# Shaping a nanobody against methionyl-tRNA formyltransferase

The target is bacterial methionyl-tRNA formyltransferase, possibly a single domain of it: MTRIVFMGTPDFSVPVLRRIIDDGYEVIGVVTQPDRPVGRKKVLTPPPVKVEALKQGIPVYQPEKIRQKEEMEKILSLNPDLIITAAFGQILPKEILDAPKHGCINVHASLLPELRGGAPI

The starting binder is a nanobody of 125 residues: DVQLVESGGGLVQPGGSLRLSCAASGRTISTFSMGWFRQAPGKAREFVVAISRSGITADAVSLEGRFTISRDNAKNTVYLQINSLRPEDTAVYYCASRRGLLGGISSLETNYQYWGQGTLVTVSS

Predicted structure:
Amino acid sequence: MTRIVFMGTPDFSVPVLRRIIDDGYEVIGVVTQPDRPVGRKKVLTPPPVKVEALKQGIPVYQPEKIRQKEEMEKILSLNPDLIITAAFGQILPKEILDAPKHGCINVHASLLPELRGGAPI
Amino acid sequence: DVQLVESGGGLVQPGGSLRLSCAASGRTISTFSMGWFRQAPGKAREFVVAISRSGITADAVSLEGRFTISRDNAKNTVYLQINSLRPEDTAVYYCASRRGLLGGISSLETNYQYWGQGTLVTVSS
């Protein structure tokens, strides 16, 4: 079974994560941006992908800078077979790019509902 | 069955751009997901980019967004736009198709049923 780490942040990345889960793939971790102040009141707000991952019971990782050694090591210790990114918002260091045996794949979602077979791998 | 013929390869300078075409015949590509793969000398063939029937795209993260796929179903043609060319982009580029009913886009070459013969891109150093 392919062990997937999903990396994404905004609301339009959520359907990609959901489709991967609904298709029965094993998502072993979700990486997203840290919670950020949003709106005029600057309310600390979780990214939409975090909200979805928590709902699904998937471990969430929120590196301030994924290039930092400690943050990279957390992700690498998951031993992912495939990394799927959808608007994550940080550049992946070489160590992470090289780790999964099936590589790292970025998905750009421009969805038409009738062709939902266009989600993952 | 669908036949795929790539064209547009050639010699380019680093930093340049190139547009490859993949002309399909036999069947309309409107029912297929399409992909581009490449094989550098002495290396395994690797995924570059793919596009679904609906226009969802995926690309290899290591290529840093320099590769863009598009499709023109009316012309039965798929394109690969390559920007900011580097010497390591030297490879034979292959167009491939996957039947849409088998699923969407895929980064795995074994999921593609029909392949072109390839077009060579050489980036001078």
């Amino acid at each position: 079974m392919t062990r997937i780490v999903f990396m994404g942040t905004p609301d339009f990345s959520v359907p990609v994560l959901r489709r991967i889960i609904d298709d029965g793939y094993e998502v072993i971790g979700v990486v997203t941006q840290p919670d950020r102040p949003v709106g005029r009141k600057k309310v600390l707000t979780p990214p939409p992908v975090k909200v979805e991952a928590l709902k699904q019971g998937i471990p969430v990782y929120q590196p301030e800078k994924i290039r930092q050694k400690e943050e990279m090591e957390k992700i690498l210790s998951l031993n992912p077979d495939l990394i799927i990114t959808a608007a994550f918002g940080q550049i992946l260091p070489k160590e992470i790019l090289d780790a999964p045996k099936h590589g790292c794949i970025n998905v750009h979602a421009s969805l038409l509902p009738e062709l939902r077979g266009g989600a993952p791998i | 069955d669908v036949q795929l013929v790539e064209s547009g390869g050639g010699l380019v300078q680093p930093g340049g751009s190139l547009r490859l075409s993949c002309a399909a015949s036999g069947r309309t590509i409107s029912t297929f997901s399409m992909g581009w793969f490449r094989q550098a000398p002495g290396k395994a063939r690797e995924f570059v980019v793919a596009i679904s029937r609906s226009g969802i795209t995926a690309d290899a993260v290591s290529l840093e967004g320099r590769f863009t796929i598009s499709r023109d179903n009316a012309k039965n043609t798929v394109y690969l736009q390559i920007n900011s060319l580097r010497p390591e982009d030297t490879a034979v580029y292959y167009c491939a198709s996957r039947r849409g009913l088998l699923g969407g886009i895929s980064s795995l070459e074994t999921n593609y049923q029909y392949w072109g013969q390839g077009t060579l891109v050489t980036v001078s150093s």

Residues are numbered sequentially along each chain, without an antibody numbering scheme. All structures and binding effects here are computed rather than measured, and they may be mistaken.

The site centers on the target strand from Cys104 to His108. The binder's CDR2 loop pairs with it, backbone to backbone, through Thr57 and Asp59, and framework Val61 extends the pairing. Binder Phe47 and Ser107 rest against target Ile105. Each step mutates the binder and is compared with the reference, the best design so far.

## CDR3 and the surface around target Tyr25

The first step is Ser106Phe, at a CDR3 serine with no lasting target contact. The variant is predicted to bind far more tightly and becomes the reference. Phe106 makes no lasting contact either, but the pose shifts and binder Ile105 settles against target Tyr25 and Leu82. The benefit may be indirect, arising from how the ring positions the loop.

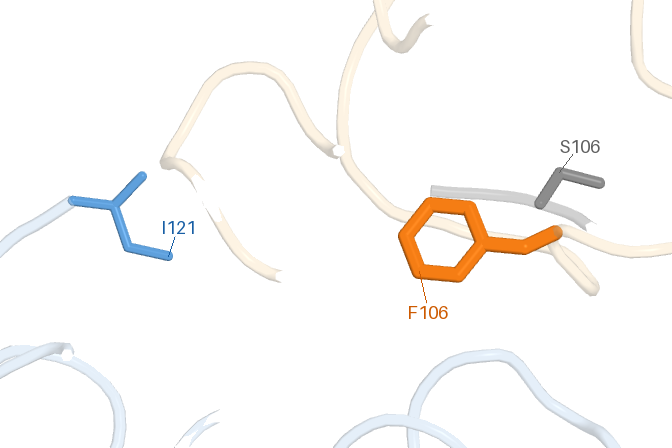
Ser106Phe near target Ile121, with the old side chain in gray, the new one in orange and target residues in blue. In every panel, a dashed line is a polar contact in that particular model; the text goes by what most predictions agree on, which may be fewer bonds.

Ile105Phe replaces a binder residue that lies against target Ile4, Tyr25 and Leu82, with a backbone hydrogen bond to Tyr25. Computed binding is essentially unchanged, so the reference stays. The ring keeps all three partners and adds target Thr2 but loses the hydrogen bond, apparently an even trade.

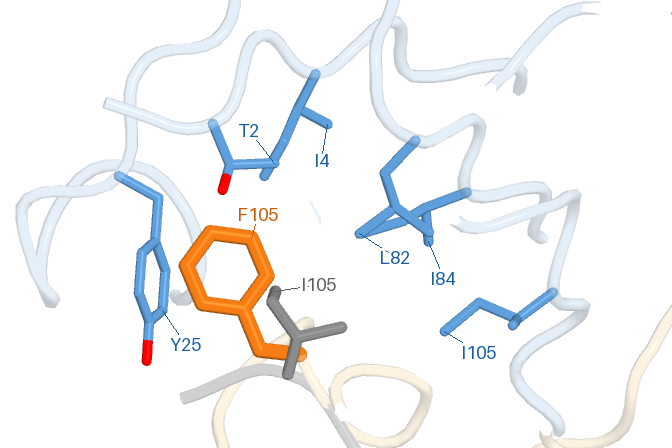
Ile105Phe with target Thr2, Ile4, Tyr25, Leu82, Ile84 and Ile105.

In Gly104Lys + Ser107Val, the glycine only grazes target Asp23 and Tyr25, while the serine touches target Ile105. The pair is predicted to be tolerated, without benefit, and is not kept. Lys104 packs and hydrogen bonds with target Tyr25, and Val107 adds target Leu82. However, the pose moves and binder Ile105 loses those same two partners, which may cancel the gains.

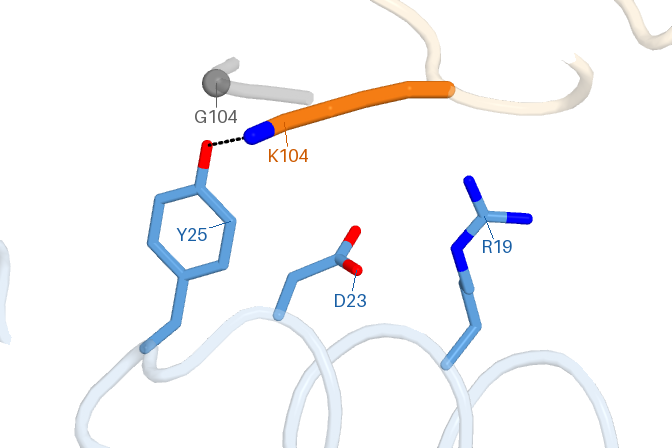
Gly104Lys near target Arg19, Asp23 and Tyr25, with the old binder overlaid on the new pose.

Gly103Asp alters the neighboring glycine, which also brushes target Asp23 and Tyr25. It matches the reference in silico and is left aside. The backbone gains a hydrogen bond to target Tyr25, perhaps offset by repulsion as the new carboxylate meets target Asp23.

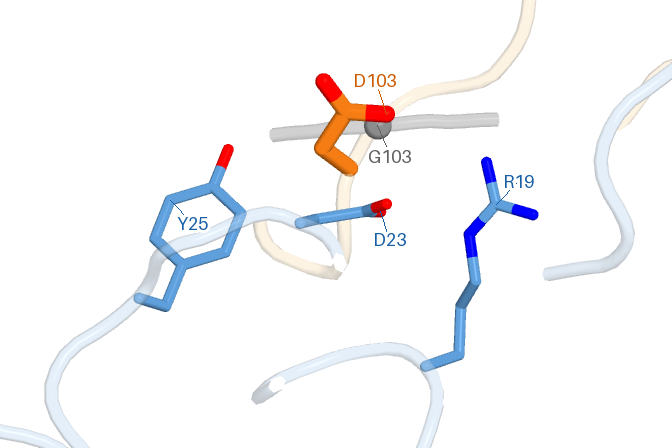
Gly103Asp with target Arg19, Asp23 and Tyr25.

## The paired strand and its flanking loops

Asp59His changes a CDR2 residue whose backbone pairs with target Asn106 and which also hydrogen bonds to target His108. Computed binding goes down, and the aspartate is retained. Histidine preserves the pairing but merely packs against His108, while binder Ala58 loses target Val107. New contacts elsewhere do not compensate, suggesting that the carboxylate's hydrogen bond matters.

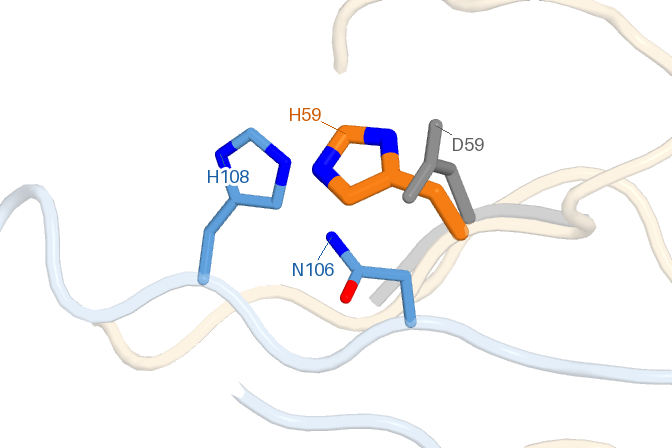
Asp59His with target Asn106 and His108.

Gly104Arg revisits the glycine that skims target Asp23 and Tyr25. The variant underperforms in silico and is dropped. Arg104 forms only a backbone hydrogen bond to target Tyr25, so its long, charged side chain seems to find no useful partner.

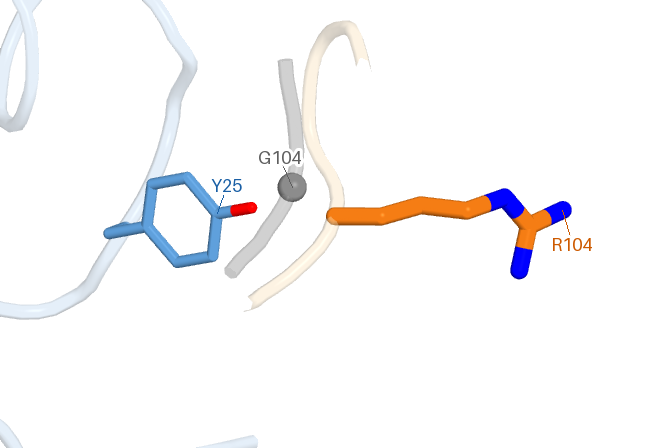
Gly104Arg beside target Tyr25.

In CDR2, Ile56Phe enlarges a side chain resting on target Leu112 and Leu115. The mutation is expected to reduce affinity and is not adopted. The ring reaches target Val16, Val107, His108 and Ala109 and keeps Leu115, but the pose shifts. Accommodating its bulk may cost more than these contacts return.

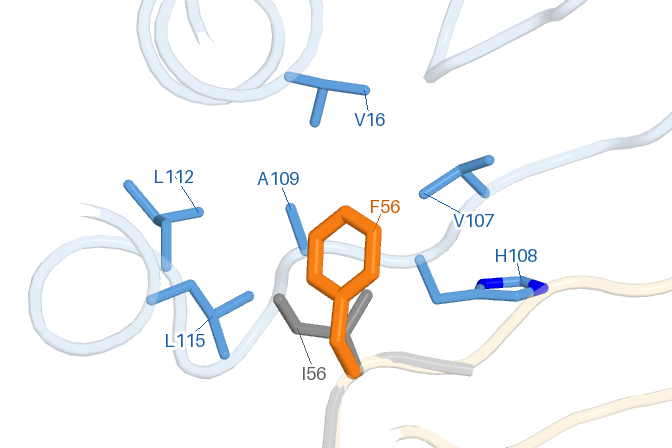
Ile56Phe with target Val16, Val107, His108, Ala109, Leu112 and Leu115.

Ser54Ile + Gly103His combines two lightly engaged positions, the serine near target Leu112 and Glu114 and the glycine near target Asp23 and Tyr25. Predicted affinity holds level, as does the reference. Ile54 remains peripheral, His103 packs and hydrogen bonds with target Arg19, and binder Phe106 now meets target Ile105 and Val107. The contacts do not explain why nothing is gained.

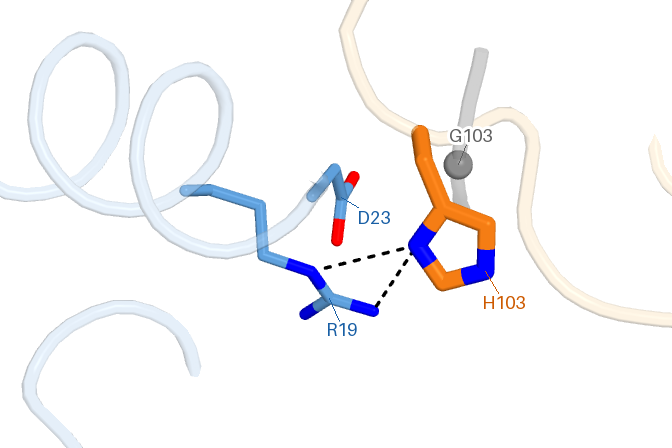
Gly103His with target Arg19 and Asp23.

Ala58Leu extends a side chain that touches target Val107 within the paired strand. It is predicted to be tolerated but offers no advantage, so alanine stays. Leucine contacts both target Ile105 and Val107, suggesting room for a larger nonpolar group.

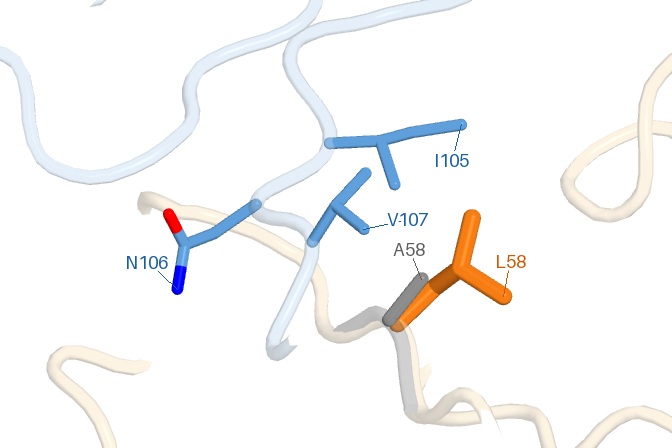
Ala58Leu with target Ile105, Asn106 and Val107.

## Between the target's helices and sheet

Gly104Ile places a branched hydrocarbon at the glycine that only just reaches target Asp23 and Tyr25. This mutation is expected to enhance affinity and enters the reference. Ile104 packs against target Val16, Ile20, Tyr25 and Ile121, while binder Ser54 gains contact with target Glu114. It probably fills a hydrophobic patch that the charged lysine and arginine could not exploit.

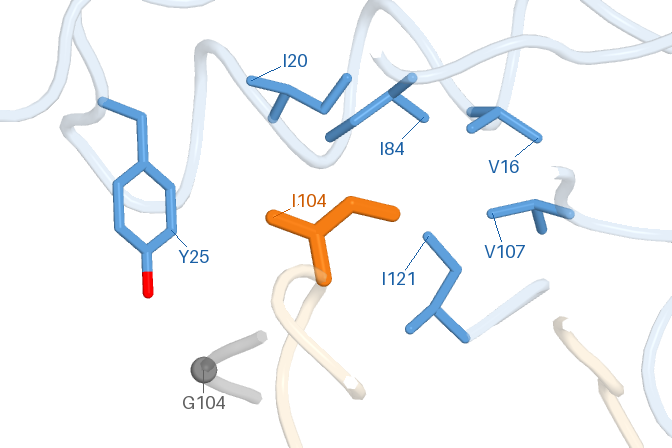
Gly104Ile with target Val16, Ile20, Tyr25, Ile84, Val107 and Ile121, the old binder overlaid on the new pose.

Ala58Lys changes the methyl group lying against target Val107. The mutation is predicted to be severely damaging and is rejected. No reliable pose emerges, so new contacts cannot be assigned. Since leucine fits here, the likely problem is burying a charge against the nonpolar face of the strand.

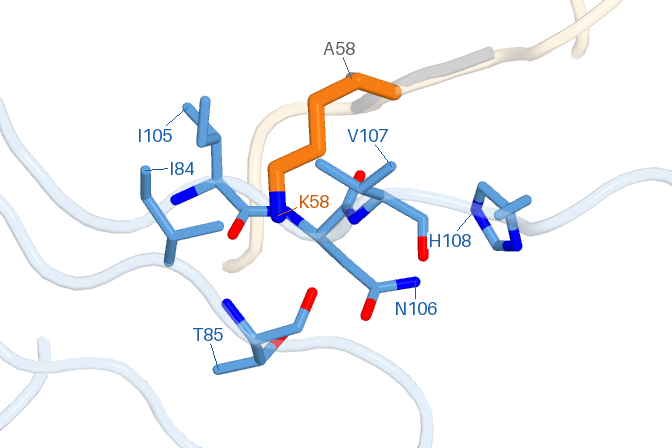
Ala58Lys overlaid on the earlier pose, with target Ile84, Thr85 and Ile105 through His108.

Gly103Lys replaces a glycine now loosely bordered by target Arg19, Asp23 and Ile121. Computed binding hardly moves, and the reference stands. Lys103 leans on target Tyr25 without forming a salt bridge to Asp23, and binder Ser54 loses its packing against target Glu114.

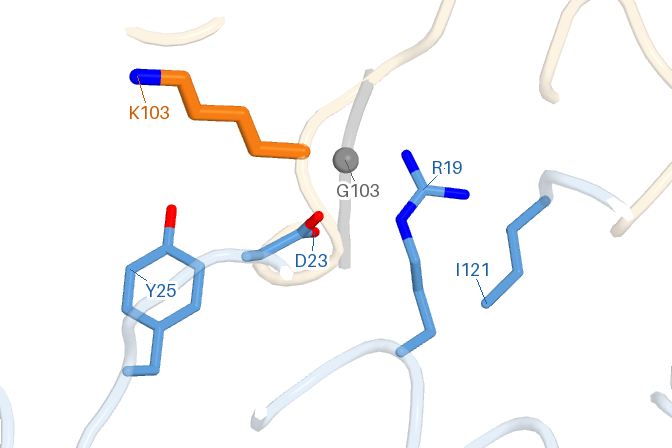
Gly103Lys with target Arg19, Asp23, Tyr25 and Ile121.

Ala58Asp + Ile105Leu alters the binder's contact with target Val107 together with its contact with target Tyr25 and Leu82. The variant is predicted to bind far more weakly and is discarded. Its placement on the target is uncertain. A charge at position 58 is the natural suspect, given the lysine result, but this step cannot separate the two mutations.

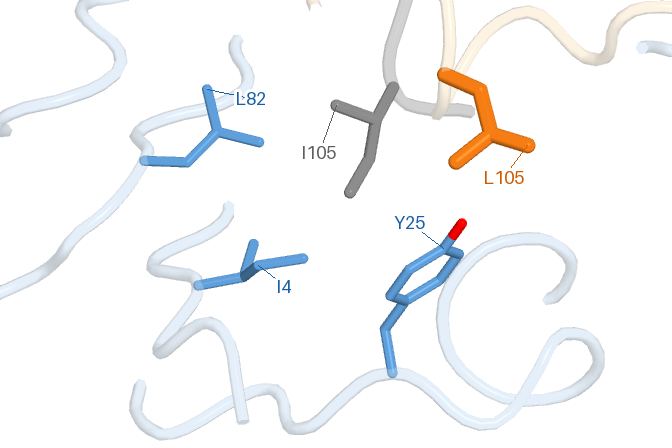
Ile105Leu overlaid on the earlier pose, with target Ile4, Tyr25 and Leu82.

## The loops around target Ile121

In Ile56Phe + Gly103Arg, the isoleucine currently touches target Ile121, and the glycine grazes target Arg19, Asp23 and Ile121. The combination underperforms in silico and is not kept. Phe56 contacts target Val16, Val107, Leu111 and Leu115, whereas Arg103 scarcely reaches target Tyr25. The loss echoes that of Ile56Phe alone, although arginine may contribute.

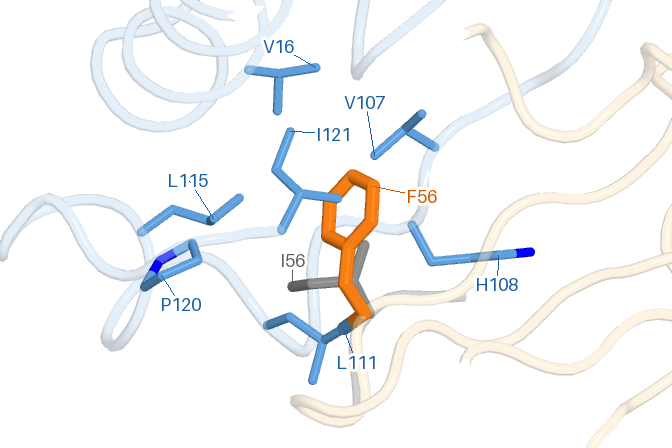
Ile56Phe with target Val16, Val107, His108, Leu111, Leu115, Pro120 and Ile121.

Ile56Val trims one carbon from the same side chain next to target Ile121. The variant is predicted to bind about as tightly as the reference, which is retained. Valine rests on target Leu112 instead, and binder Ser54 stops packing against target Glu114. This position seems to accept a smaller aliphatic group more readily than an aromatic ring.

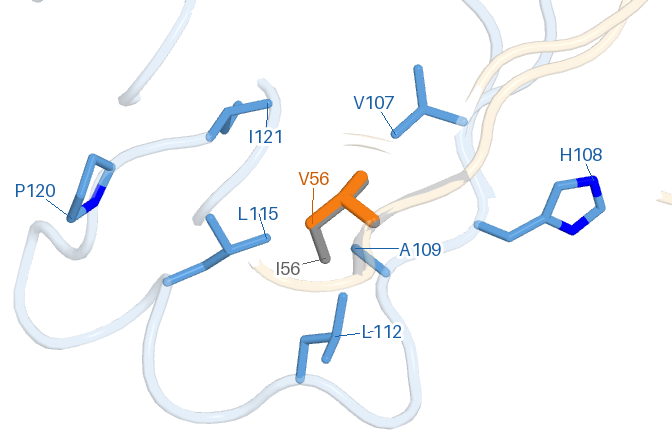
Ile56Val with target Val107, His108, Ala109, Leu112, Leu115, Pro120 and Ile121.

Phe106His exchanges the ring that, in the present reference, lies against target Val107. Computed binding goes down, so phenylalanine stays. Histidine holds no persistent target contact, and the packing of binder Ser54 on target Glu114 is lost. With serine also inferior, the position appears to favor a large nonpolar group.

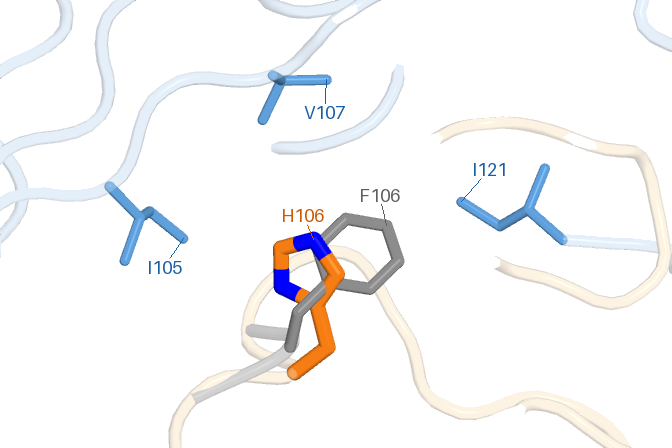
Phe106His with target Ile105, Val107 and Ile121.

Gly103Ser + Ile105Pro changes the glycine that skirts target Arg19, Asp23 and Ile121, and the isoleucine that packs on target Tyr25 and Leu82. The pair is predicted to be advantageous and becomes the reference. Ser103 hydrogen bonds to target Tyr25, while Pro105 keeps both partners and adds target Ile84. Binder Ile104 trades target Tyr25 for Arg19, and binder Ser52 gains a hydrogen bond to target Glu114. Replacing a glycine and introducing a proline could both stiffen the loop, but neither mutation can be credited alone.

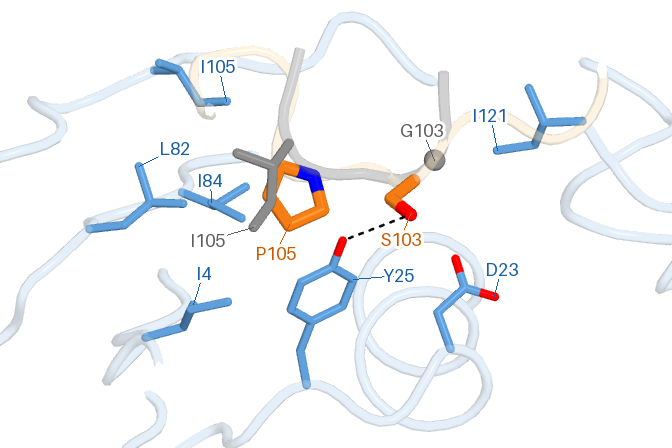
Gly103Ser + Ile105Pro with target Ile4, Asp23, Tyr25, Leu82, Ile84, Ile105 and Ile121.

Leu102Tyr replaces a CDR3 residue in glancing contact with target Arg19 and Asp23. It is expected to leave affinity about the same and is not adopted. Tyr102 packs on target Arg19 and binder Arg53 meets target Pro120, but binder Ser52 and Ser54 lose their hydrogen bonds to target Glu114. These changes plausibly balance.

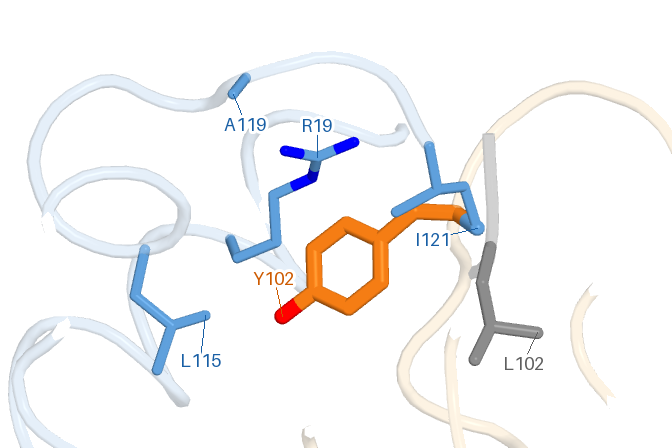
Leu102Tyr with target Arg19, Leu115, Ala119 and Ile121.

## The complete interface

The best design carries Gly103Ser + Gly104Ile + Ile105Pro + Ser106Phe, all in CDR3. It has a confidently modelled interface and is predicted to bind far more tightly than the starting nanobody.

Its sequence is: DVQLVESGGGLVQPGGSLRLSCAASGRTISTFSMGWFRQAPGKAREFVVAISRSGITADAVSLEGRFTISRDNAKNTVYLQINSLRPEDTAVYYCASRRGLLSIPFSLETNYQYWGQGTLVTVSS

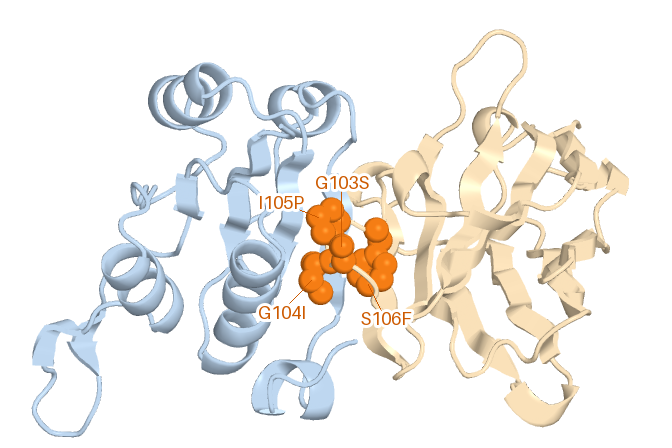
The whole final complex, with the target in pale blue, the binder in pale orange and the side chains that differ from the start as orange spheres.

The predictions favor a binder that pairs with the target's Cys104 to His108 strand through Thr57, Asp59 and Val61, with aspartate preferred over histidine opposite target His108. Binder position 58 suits an uncharged alanine or leucine against target Val107, and position 56 a modest aliphatic side chain near target Leu112 and Leu115. Binder Ser52 and Ser54 supply hydrogen bonds to target Glu114, though these appear exchangeable for other contacts.

In CDR3, the predictions favor isoleucine at 104 against target Val16, Arg19, Ile20 and Ile84. Serine at 103 and proline at 105 are favored as a pair, giving a hydrogen bond to target Tyr25 and nonpolar packing on target Tyr25, Leu82 and Ile84. Phenylalanine is preferred at 106 even though it lacks a lasting contact in the final model, perhaps because it supports the loop.

The models argue against charge at binder position 58, phenylalanine at 56, arginine at 104 and the polar serine or histidine at 106. They also caution against adding contacts for their own sake, since several larger side chains touch more of the target without improving predicted binding.